Researcher: What is the target?

Modeller: A sulfurtransferase from Saccharospirillaceae, or possibly one domain of it. The structures and binding effects we discuss are all computed predictions, with no experimental measurement behind them.

Researcher: The target sequence is: MSLTTDHQGFLLDAQHWTDDWAGATAGALGLPWQELDQQLVAALRQFYFTFDLSPPMRPLVKHIKTEFGPDIGNSIWLMHRYGESPARALALLAGLPKPKNCL

The starting antibody Fv, numbered sequentially along each chain, is: VH: EVQLVESGGGLVQPGGSLRLSCAASGFTISNYSMTWVRQAPGKGLEWVSYITRYKNNSYYADSVKGRFTISRDNSKNTLYLQMNSLRAEDTAVYYCARVNTDKGERHIDVWGQGTLVTVSS VL: DIQMTQSPSSLSASVGDRVTITCQASQDDVEYLNWYQQKPGKAPKLLIYDISKLHTGVPSRFSGSGSGTDFTFTISSLQPEDIATYYCQQFYLPSLTFGQGTKVEIK

The two are predicted to dock like this:
Amino acid sequence: MSLTTDHQGFLLDAQHWTDDWAGATAGALGLPWQELDQQLVAALRQFYFTFDLSPPMRPLVKHIKTEFGPDIGNSIWLMHRYGESPARALALLAGLPKPKNCL
Amino acid sequence: EVQLVESGGGLVQPGGSLRLSCAASGFTISNYSMTWVRQAPGKGLEWVSYITRYKNNSYYADSVKGRFTISRDNSKNTLYLQMNSLRAEDTAVYYCARVNTDKGERHIDVWGQGTLVTVSS
Amino acid sequence: DIQMTQSPSSLSASVGDRVTITCQASQDDVEYLNWYQQKPGKAPKLLIYDISKLHTGVPSRFSGSGSGTDFTFTISSLQPEDIATYYCQQFYLPSLTFGQGTKVEIK
């Protein structure tokens, strides 16, 4: 099912997000979509609806470190998995607004 | 024109209660996170409470936790602050404010003019 | 809770002077840093958001910079209408914290 996105691919209404849409989006963008990625996306969605914030890189790394530990909650691991802007990539998959200070 | 107008302030005895209202115009209050900020006479700004646009999660400064309740009525486009068990140190001008979270930003972009609450015997 | 310490608490300067106000966070967890102006008897208004971005309509003589725990607000050439108290403010989700304020006066 195709949902409405802006010109950069961000979902216009975060409340319309579905697991199926996220998986299709990951495939289209060449991003990983294993169980860990799904858990990370779920954690970001919880963060967004709790704090009304699509997390930029620093809050993102801090949150992932707290929830998943330092082995993946660091910039090096996240950039290796998601590219130059993990905050952007994860927000795209999570159907969240574009984070500040990302490409 | 975007505006916030507070009302409901006044004189109240310690231990009393007041309910502040903040009427929004020019925008839909349900689309924004909202906050209350107060300023005691001759003092600086102090954050009081925050309510998120989604799920209406509410958060409070330690000084008011358990005594104050933030809420809103989207059908009336109005934010509220219920203040119970008032103390002399709650005497302040209370500002209603809108938080802009668009495009990953987070700042107060609209302030009301404030309403005075005086807690005195 | 993060505390924000503003310096100085007050200052007097001449028209045309460069004015600098600093704001220091108690922890390196500041996620957003904003600056507000409050003229006597008025509500505050936003000048600078996200450390250095000018809010719409704000004169270019106002600027902000900083990182980590140390942030600076500057008025490059003080004008008579800049008499006000200035506040730094941060968000540390979900709370906000203001500095104590800096009162700016003209000599």

Where is the site?

Modeller: It spans helix and loop, taking in target Gln15, much of the stretch from Phe47 to Lys62, and Lys100 and Asn101. The starting antibody has no reliably predicted pose.

Researcher: The first round combines heavy Arg106Glu with light Asp28Ser, Asp29Gly and Tyr92Trp. How does it fare?

Modeller: It comes out behind the start in the prediction. The mutations reverse a charge in CDR-H3, remove acids from CDR-L1 and enlarge a ring in CDR-L3. Neither design docks convincingly, so contacts cannot explain the difference.

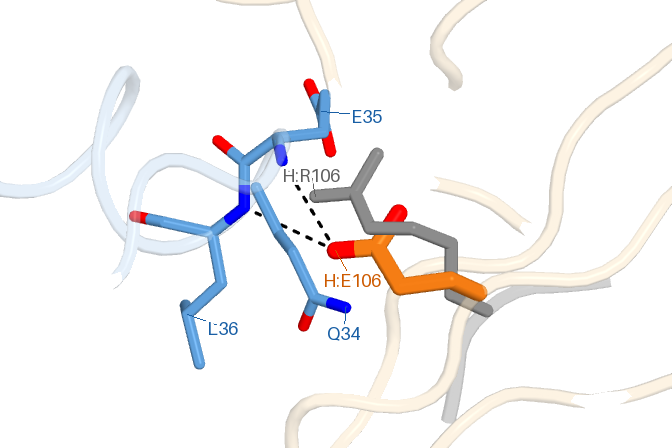
Heavy Arg106Glu near target Gln34, Glu35 and Leu36, with the old binder overlaid on the new pose, the old side chain gray, the new orange and the target blue. The close-ups each come from a single predicted structure, whose polar contacts are dashed; the text follows the consensus of the predictions, so the two can differ.

Researcher: What about heavy Gly104Ser with light Val30Ala and Glu31Lys?

Modeller: The prediction puts that behind as well. CDR-H3 loses a flexible glycine and CDR-L1 becomes more positive, but there is still no dependable pose to interpret. The start remains the working design.

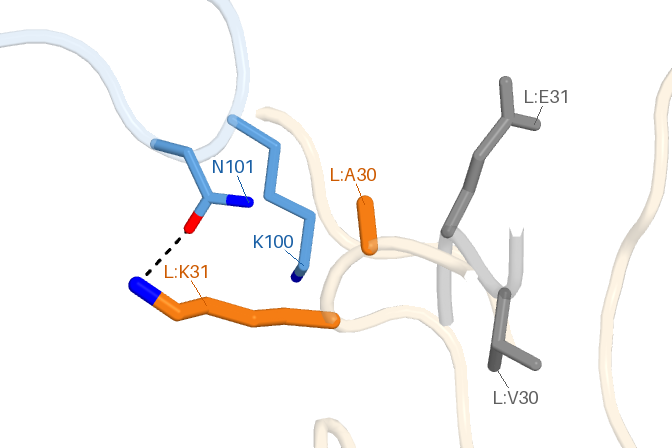
Light Glu31Lys and Val30Ala near target Lys100 and Asn101, with the old binder overlaid on the new pose.

Researcher: And light Pro94Phe alone?

Modeller: Behind in the prediction, so it is dropped. The rigid proline may help shape CDR-L3, though with the pose uncertain before and after, that is only a guess.

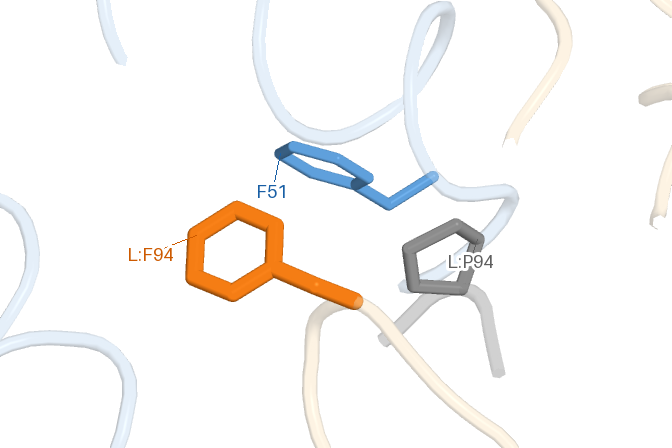
Light Pro94Phe with target Phe51.

Researcher: Next is heavy Lys55Arg with heavy Gly104Asp.

Modeller: This pair comes out ahead in the prediction and becomes the working design. A credible pose now appears. Heavy Arg55 in CDR-H2 rests against target Phe49, while heavy Asp104 in CDR-H3 grazes target Lys98. Arginine's flat end suits an aromatic neighbour, and an acid plausibly suits that lysine-bearing loop, but either mutation could be responsible.

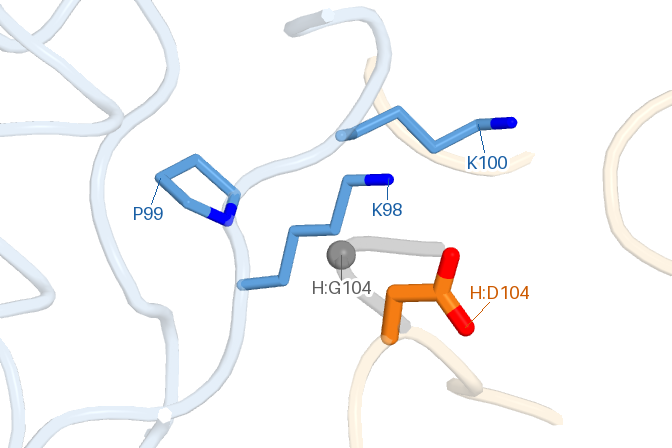
Heavy Gly104Asp with target Lys98, Pro99 and Lys100.

Researcher: What happens with heavy Thr52Ile and Asn57Pro, plus light Val30Met and Leu93Ile?

Modeller: They move ahead in the prediction, and all are carried forward. In CDR-H2, heavy Thr52 only brushed the target, whereas Ile52 packs against target Thr50, Phe51 and Asp52. Heavy Pro57 gives up the asparagine's hydrogen bond to the target Phe49 backbone and leans on Thr50. Light Ile93 keeps target Phe51 and adds Leu53, while light position 30 has no lasting contact either way.

Elsewhere, heavy Tyr54 gains a hydrogen bond to target Tyr48, and heavy Thr101 replaces heavy Tyr50 in bonding to target Asp52. Light Glu31 and Tyr92 lose some packing. A closer nonpolar fit around target Phe51 may account for the net gain.

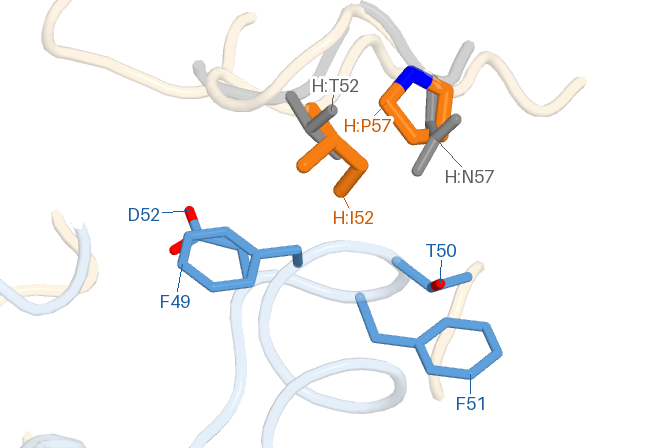
Heavy Thr52Ile and Asn57Pro with target Phe49, Thr50, Phe51 and Asp52.

Researcher: Now heavy Pro57Ala and Lys103Glu, with light Tyr32Arg and Ile93Trp?

Modeller: That falls far behind the working design in the prediction, and no trustworthy pose remains. Heavy Pro57 had packed against target Thr50, light Tyr32 against Leu53 and Lys100, and light Ile93 against Phe51 and Leu53. Heavy Lys103 was peripheral. Arginine beside a target lysine may be repelled, and tryptophan may crowd the isoleucine's space, but the effects cannot be separated.

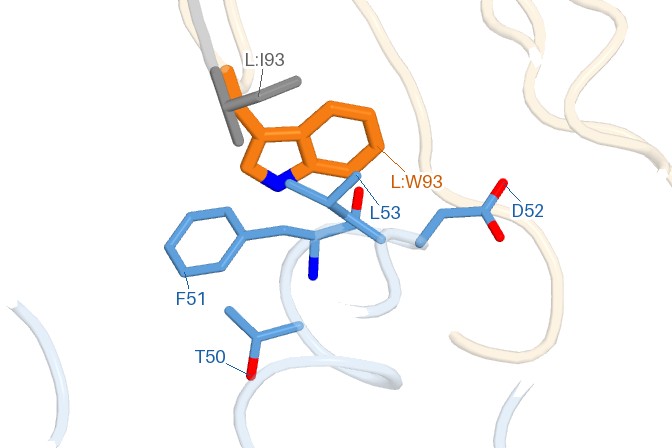
Light Ile93Trp overlaid on the earlier pose, with target Thr50, Phe51, Asp52 and Leu53.

Researcher: How about heavy Tyr54Trp with light Asp29Val and Glu31Gly?

Modeller: The prediction places it ahead, making it the working design. Heavy Trp54 covers target Gln15, Tyr48 and Phe49 as the tyrosine did, though without its hydrogen bond to Tyr48. Light position 29 loses a faint touch on target Arg58, and light position 31 its hydrogen bond to Asn101.

The gains lie elsewhere: heavy Arg106 bonds to the target Phe51 backbone, heavy Tyr50 regains Asp52, and light Met30 meets Lys62. However, heavy Arg53 loses its salt bridge to target Asp52, and heavy Ile52 leaves Phe51. The broader ring may suit this aromatic patch, but the contacts give no clear explanation.

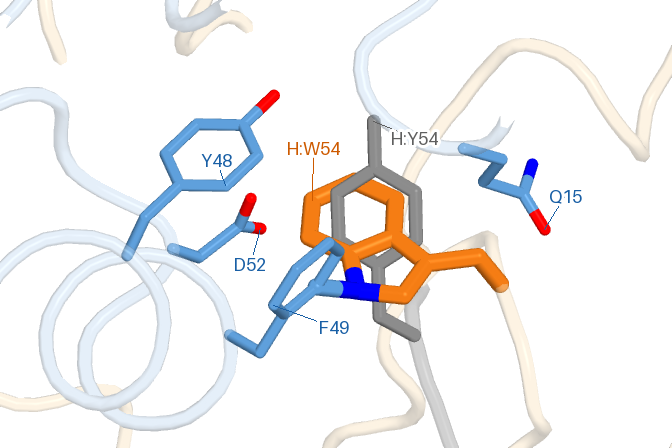
Heavy Tyr54Trp with target Gln15, Tyr48, Phe49 and Asp52.

Researcher: What does heavy Asp104Asn do together with heavy Arg106Ile?

Modeller: It ends up behind in the prediction and is not kept. Heavy Asn104 actually makes more contact, bonding to the backbone of target Ser54 and Lys98 where the aspartate only skimmed Lys100. But heavy Arg106 had bonded to the backbone of target Phe51 and Asp52 and packed against Leu53. Isoleucine's side chain cannot donate hydrogen bonds and hardly reaches the target. That loss probably outweighs the gain, although light Met30 also loses packing.

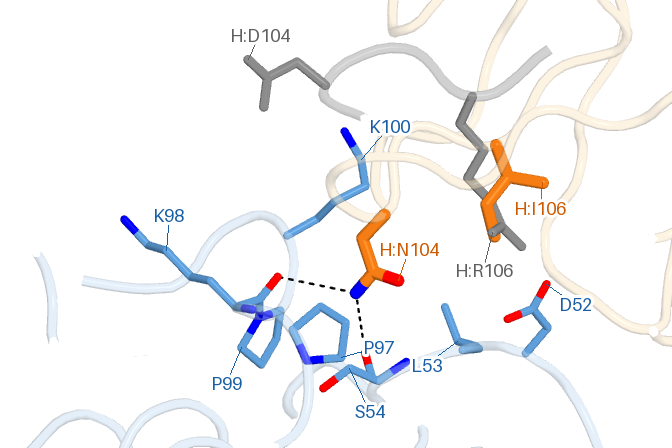
Heavy Asp104Asn and Arg106Ile with target Asp52 to Ser54 and Pro97 to Lys100, the old binder overlaid on the new pose.

Researcher: And light Gly31Asn, Tyr32Asp and Tyr92His?

Modeller: Far behind in the prediction, with the pose no longer reliable. Light Gly31 had no stable contact, but both light tyrosines lay against target Leu53, with Tyr32 also reaching Lys100 and Tyr92 reaching Phe51 and Pro59. Smaller, more polar side chains probably cover this largely nonpolar surface poorly. The tyrosines stay.

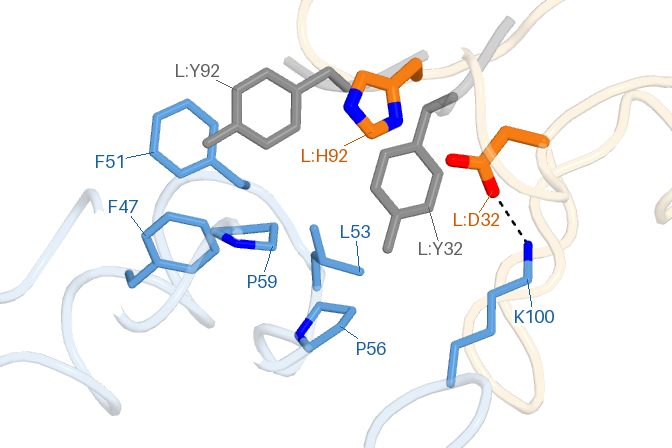
Light Tyr92His and Tyr32Asp with target Phe51, Leu53, Pro56, Pro59 and Lys100.

Researcher: What about heavy Ser33Thr by itself?

Modeller: It comes out ahead in the prediction and joins the working design. Both side chains hydrogen-bond to target Asp52 from CDR-H1, so the added methyl may steady the hydroxyl or its neighbours. Heavy Ile52 gains packing on target Thr50 and Phe51, and heavy Arg53 on Asp52. Meanwhile, heavy Tyr50 loses target Asp52, and light Tyr92 and Pro94 lose Phe51. The benefit belongs to this mutation, though its mechanism is uncertain.

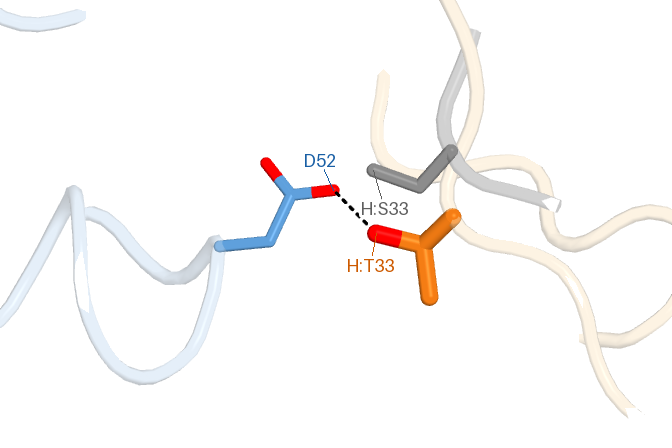
Heavy Ser33Thr with target Asp52.

Researcher: Then heavy Arg55His with heavy Tyr59Leu?

Modeller: Those CDR-H2 mutations land behind in the prediction and are discarded. Histidine only grazes target Phe49, where the longer arginine packed. Heavy Tyr59 had bonded to the target Thr50 backbone and rested on Phe51, while leucine, lacking both ring and hydroxyl, scarcely meets either. Heavy Trp54 and Thr101 also lose hydrogen bonds to target Asp52, suggesting that the loosening spreads.

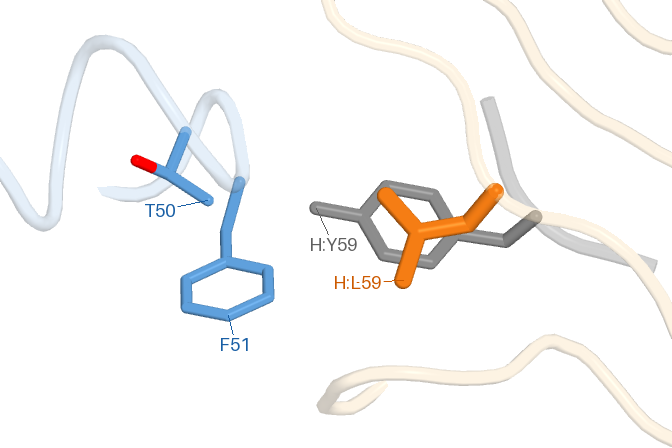
Heavy Tyr59Leu with target Thr50 and Phe51.

Researcher: How do heavy Tyr59Gln and Arg106Thr fare with light Asp28Phe and Met30Ile?

Modeller: The prediction leaves them far behind the working design, without a convincing pose. Heavy Tyr59 and Arg106 both bonded to target backbone, and their replacements may lack the reach. Light Asp28 formed a salt bridge with target Arg58, which phenylalanine cannot do, and light Met30 lay against Arg58 and Pro59. Any of these changes could contribute.

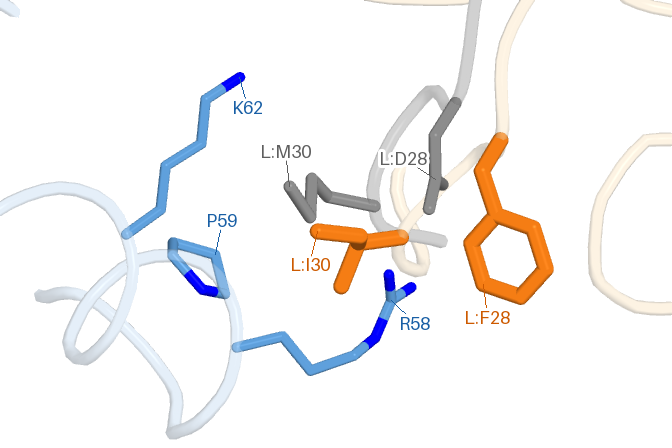
Light Met30Ile and Asp28Phe overlaid on the earlier pose, with target Arg58, Pro59 and Lys62.

Researcher: What of heavy Arg53Tyr, Trp54Met and Arg106Phe?

Modeller: That set comes out far behind in the prediction and is rejected, its pose uncertain. In the working design, heavy Arg53 forms a salt bridge with target Asp52, and both it and heavy Trp54 hydrogen-bond to target Tyr48. The tryptophan also bonds to target Asp52. Removing those residues along with heavy Arg106 strips positive charge and hydrogen-bond donors from around the target's acid, a likely cost.

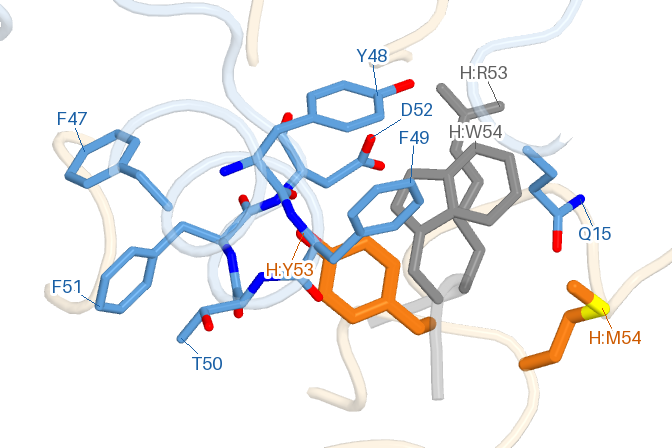
Heavy Arg53Tyr and Trp54Met overlaid on the earlier pose, with target Gln15 and Phe47 to Asp52.

Researcher: And heavy Pro57Met and Arg106Tyr with light Tyr32Trp?

Modeller: Again far behind in the prediction, with no secure pose and nothing retained. Heavy Pro57 touches the target only lightly but may hold its loop in shape. Tyrosine probably cannot reproduce the backbone bonds of heavy Arg106. Light Tyr32 fits against target Leu53, Pro56 and Lys100, where tryptophan might be too bulky.

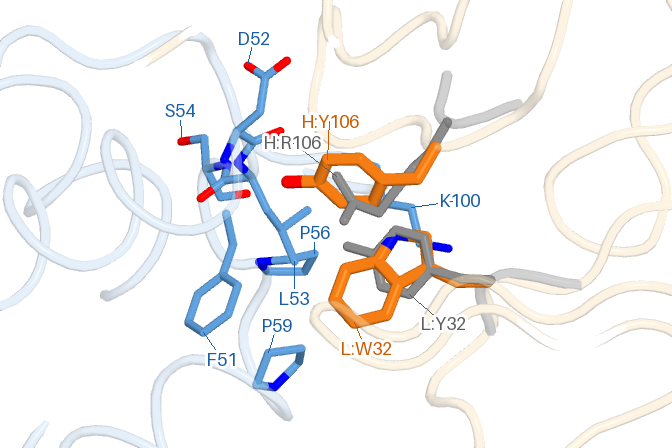
Heavy Arg106Tyr and light Tyr32Trp overlaid on the earlier pose, with target Phe51 to Ser54, Pro56, Pro59 and Lys100.

Researcher: What about heavy Thr33Phe and Tyr59Phe with light Tyr92Arg?

Modeller: In the prediction it trails far behind, and the pose becomes unreliable. Both phenylalanines remove hydroxyls, from heavy Thr33, which bonded to target Asp52, and heavy Tyr59, which bonded to the Thr50 backbone. Light Arg92 brings charge where a ring lay against target Leu53 and Pro59. Each is a plausible penalty, but none is isolated.

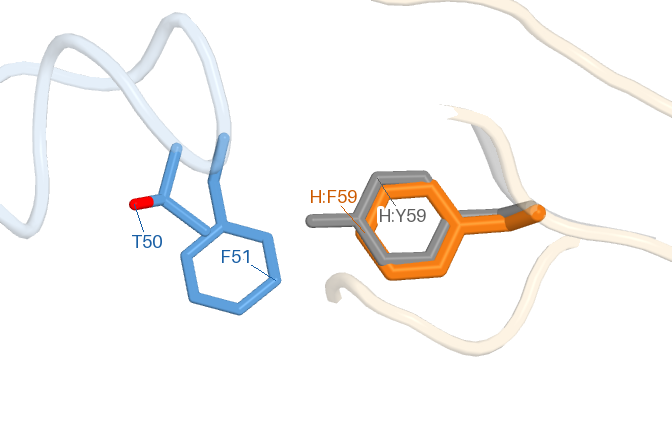
Heavy Tyr59Phe overlaid on the earlier pose, with target Thr50 and Phe51.

Researcher: Which design is best overall?

Modeller: The working design formed by adding heavy Ser33Thr. It comes out far ahead of the start in the prediction, with a confidently modelled interface. It carries heavy Ser33Thr, Thr52Ile, Tyr54Trp, Lys55Arg, Asn57Pro and Gly104Asp, plus light Asp29Val, Val30Met, Glu31Gly and Leu93Ile.

Its sequence is: VH: EVQLVESGGGLVQPGGSLRLSCAASGFTISNYTMTWVRQAPGKGLEWVSYIIRWRNPSYYADSVKGRFTISRDNSKNTLYLQMNSLRAEDTAVYYCARVNTDKDERHIDVWGQGTLVTVSS VL: DIQMTQSPSSLSASVGDRVTITCQASQDVMGYLNWYQQKPGKAPKLLIYDISKLHTGVPSRFSGSGSGTDFTFTISSLQPEDIATYYCQQFYIPSLTFGQGTKVEIK

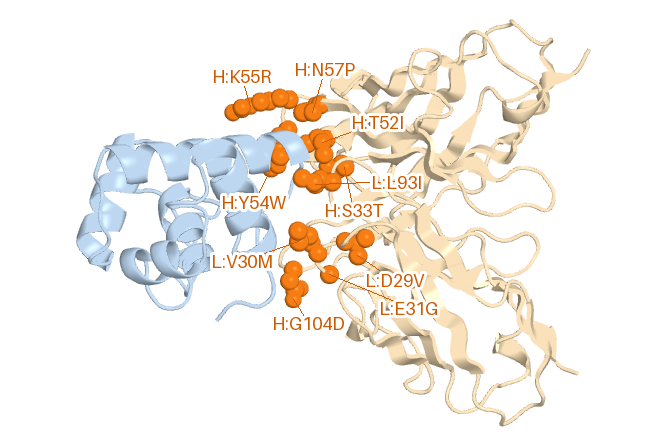
The final complex, with the target pale blue, the binder pale orange and side chains that differ from the start as orange spheres.

Researcher: So what does this target want from a binder?

Modeller: The predictions favor hydrogen-bond donors around target Asp52, supplied by heavy Thr33, Arg53, Trp54 and Thr101, with the arginine adding a salt bridge. They also favor long donors that reach the target backbone at Thr50 to Asp52, namely heavy Tyr59 and Arg106.

Around that polar centre, they favor close packing: heavy Trp54 and Arg55 on target Phe49, heavy Ile52 and light Ile93 on Phe51, and light Tyr32 and Tyr92 on Leu53 and the nearby prolines. At the edges, acids meet positive charges, with light Asp28 pairing with target Arg58 and light Asp50 with Lys100.

They disfavor removing donors near target Asp52, putting charge in place of the light tyrosines, and replacing heavy Tyr59 or Arg106. Every replacement of those last residues comes out behind, though always alongside other mutations, so the advice for any single position remains an inference.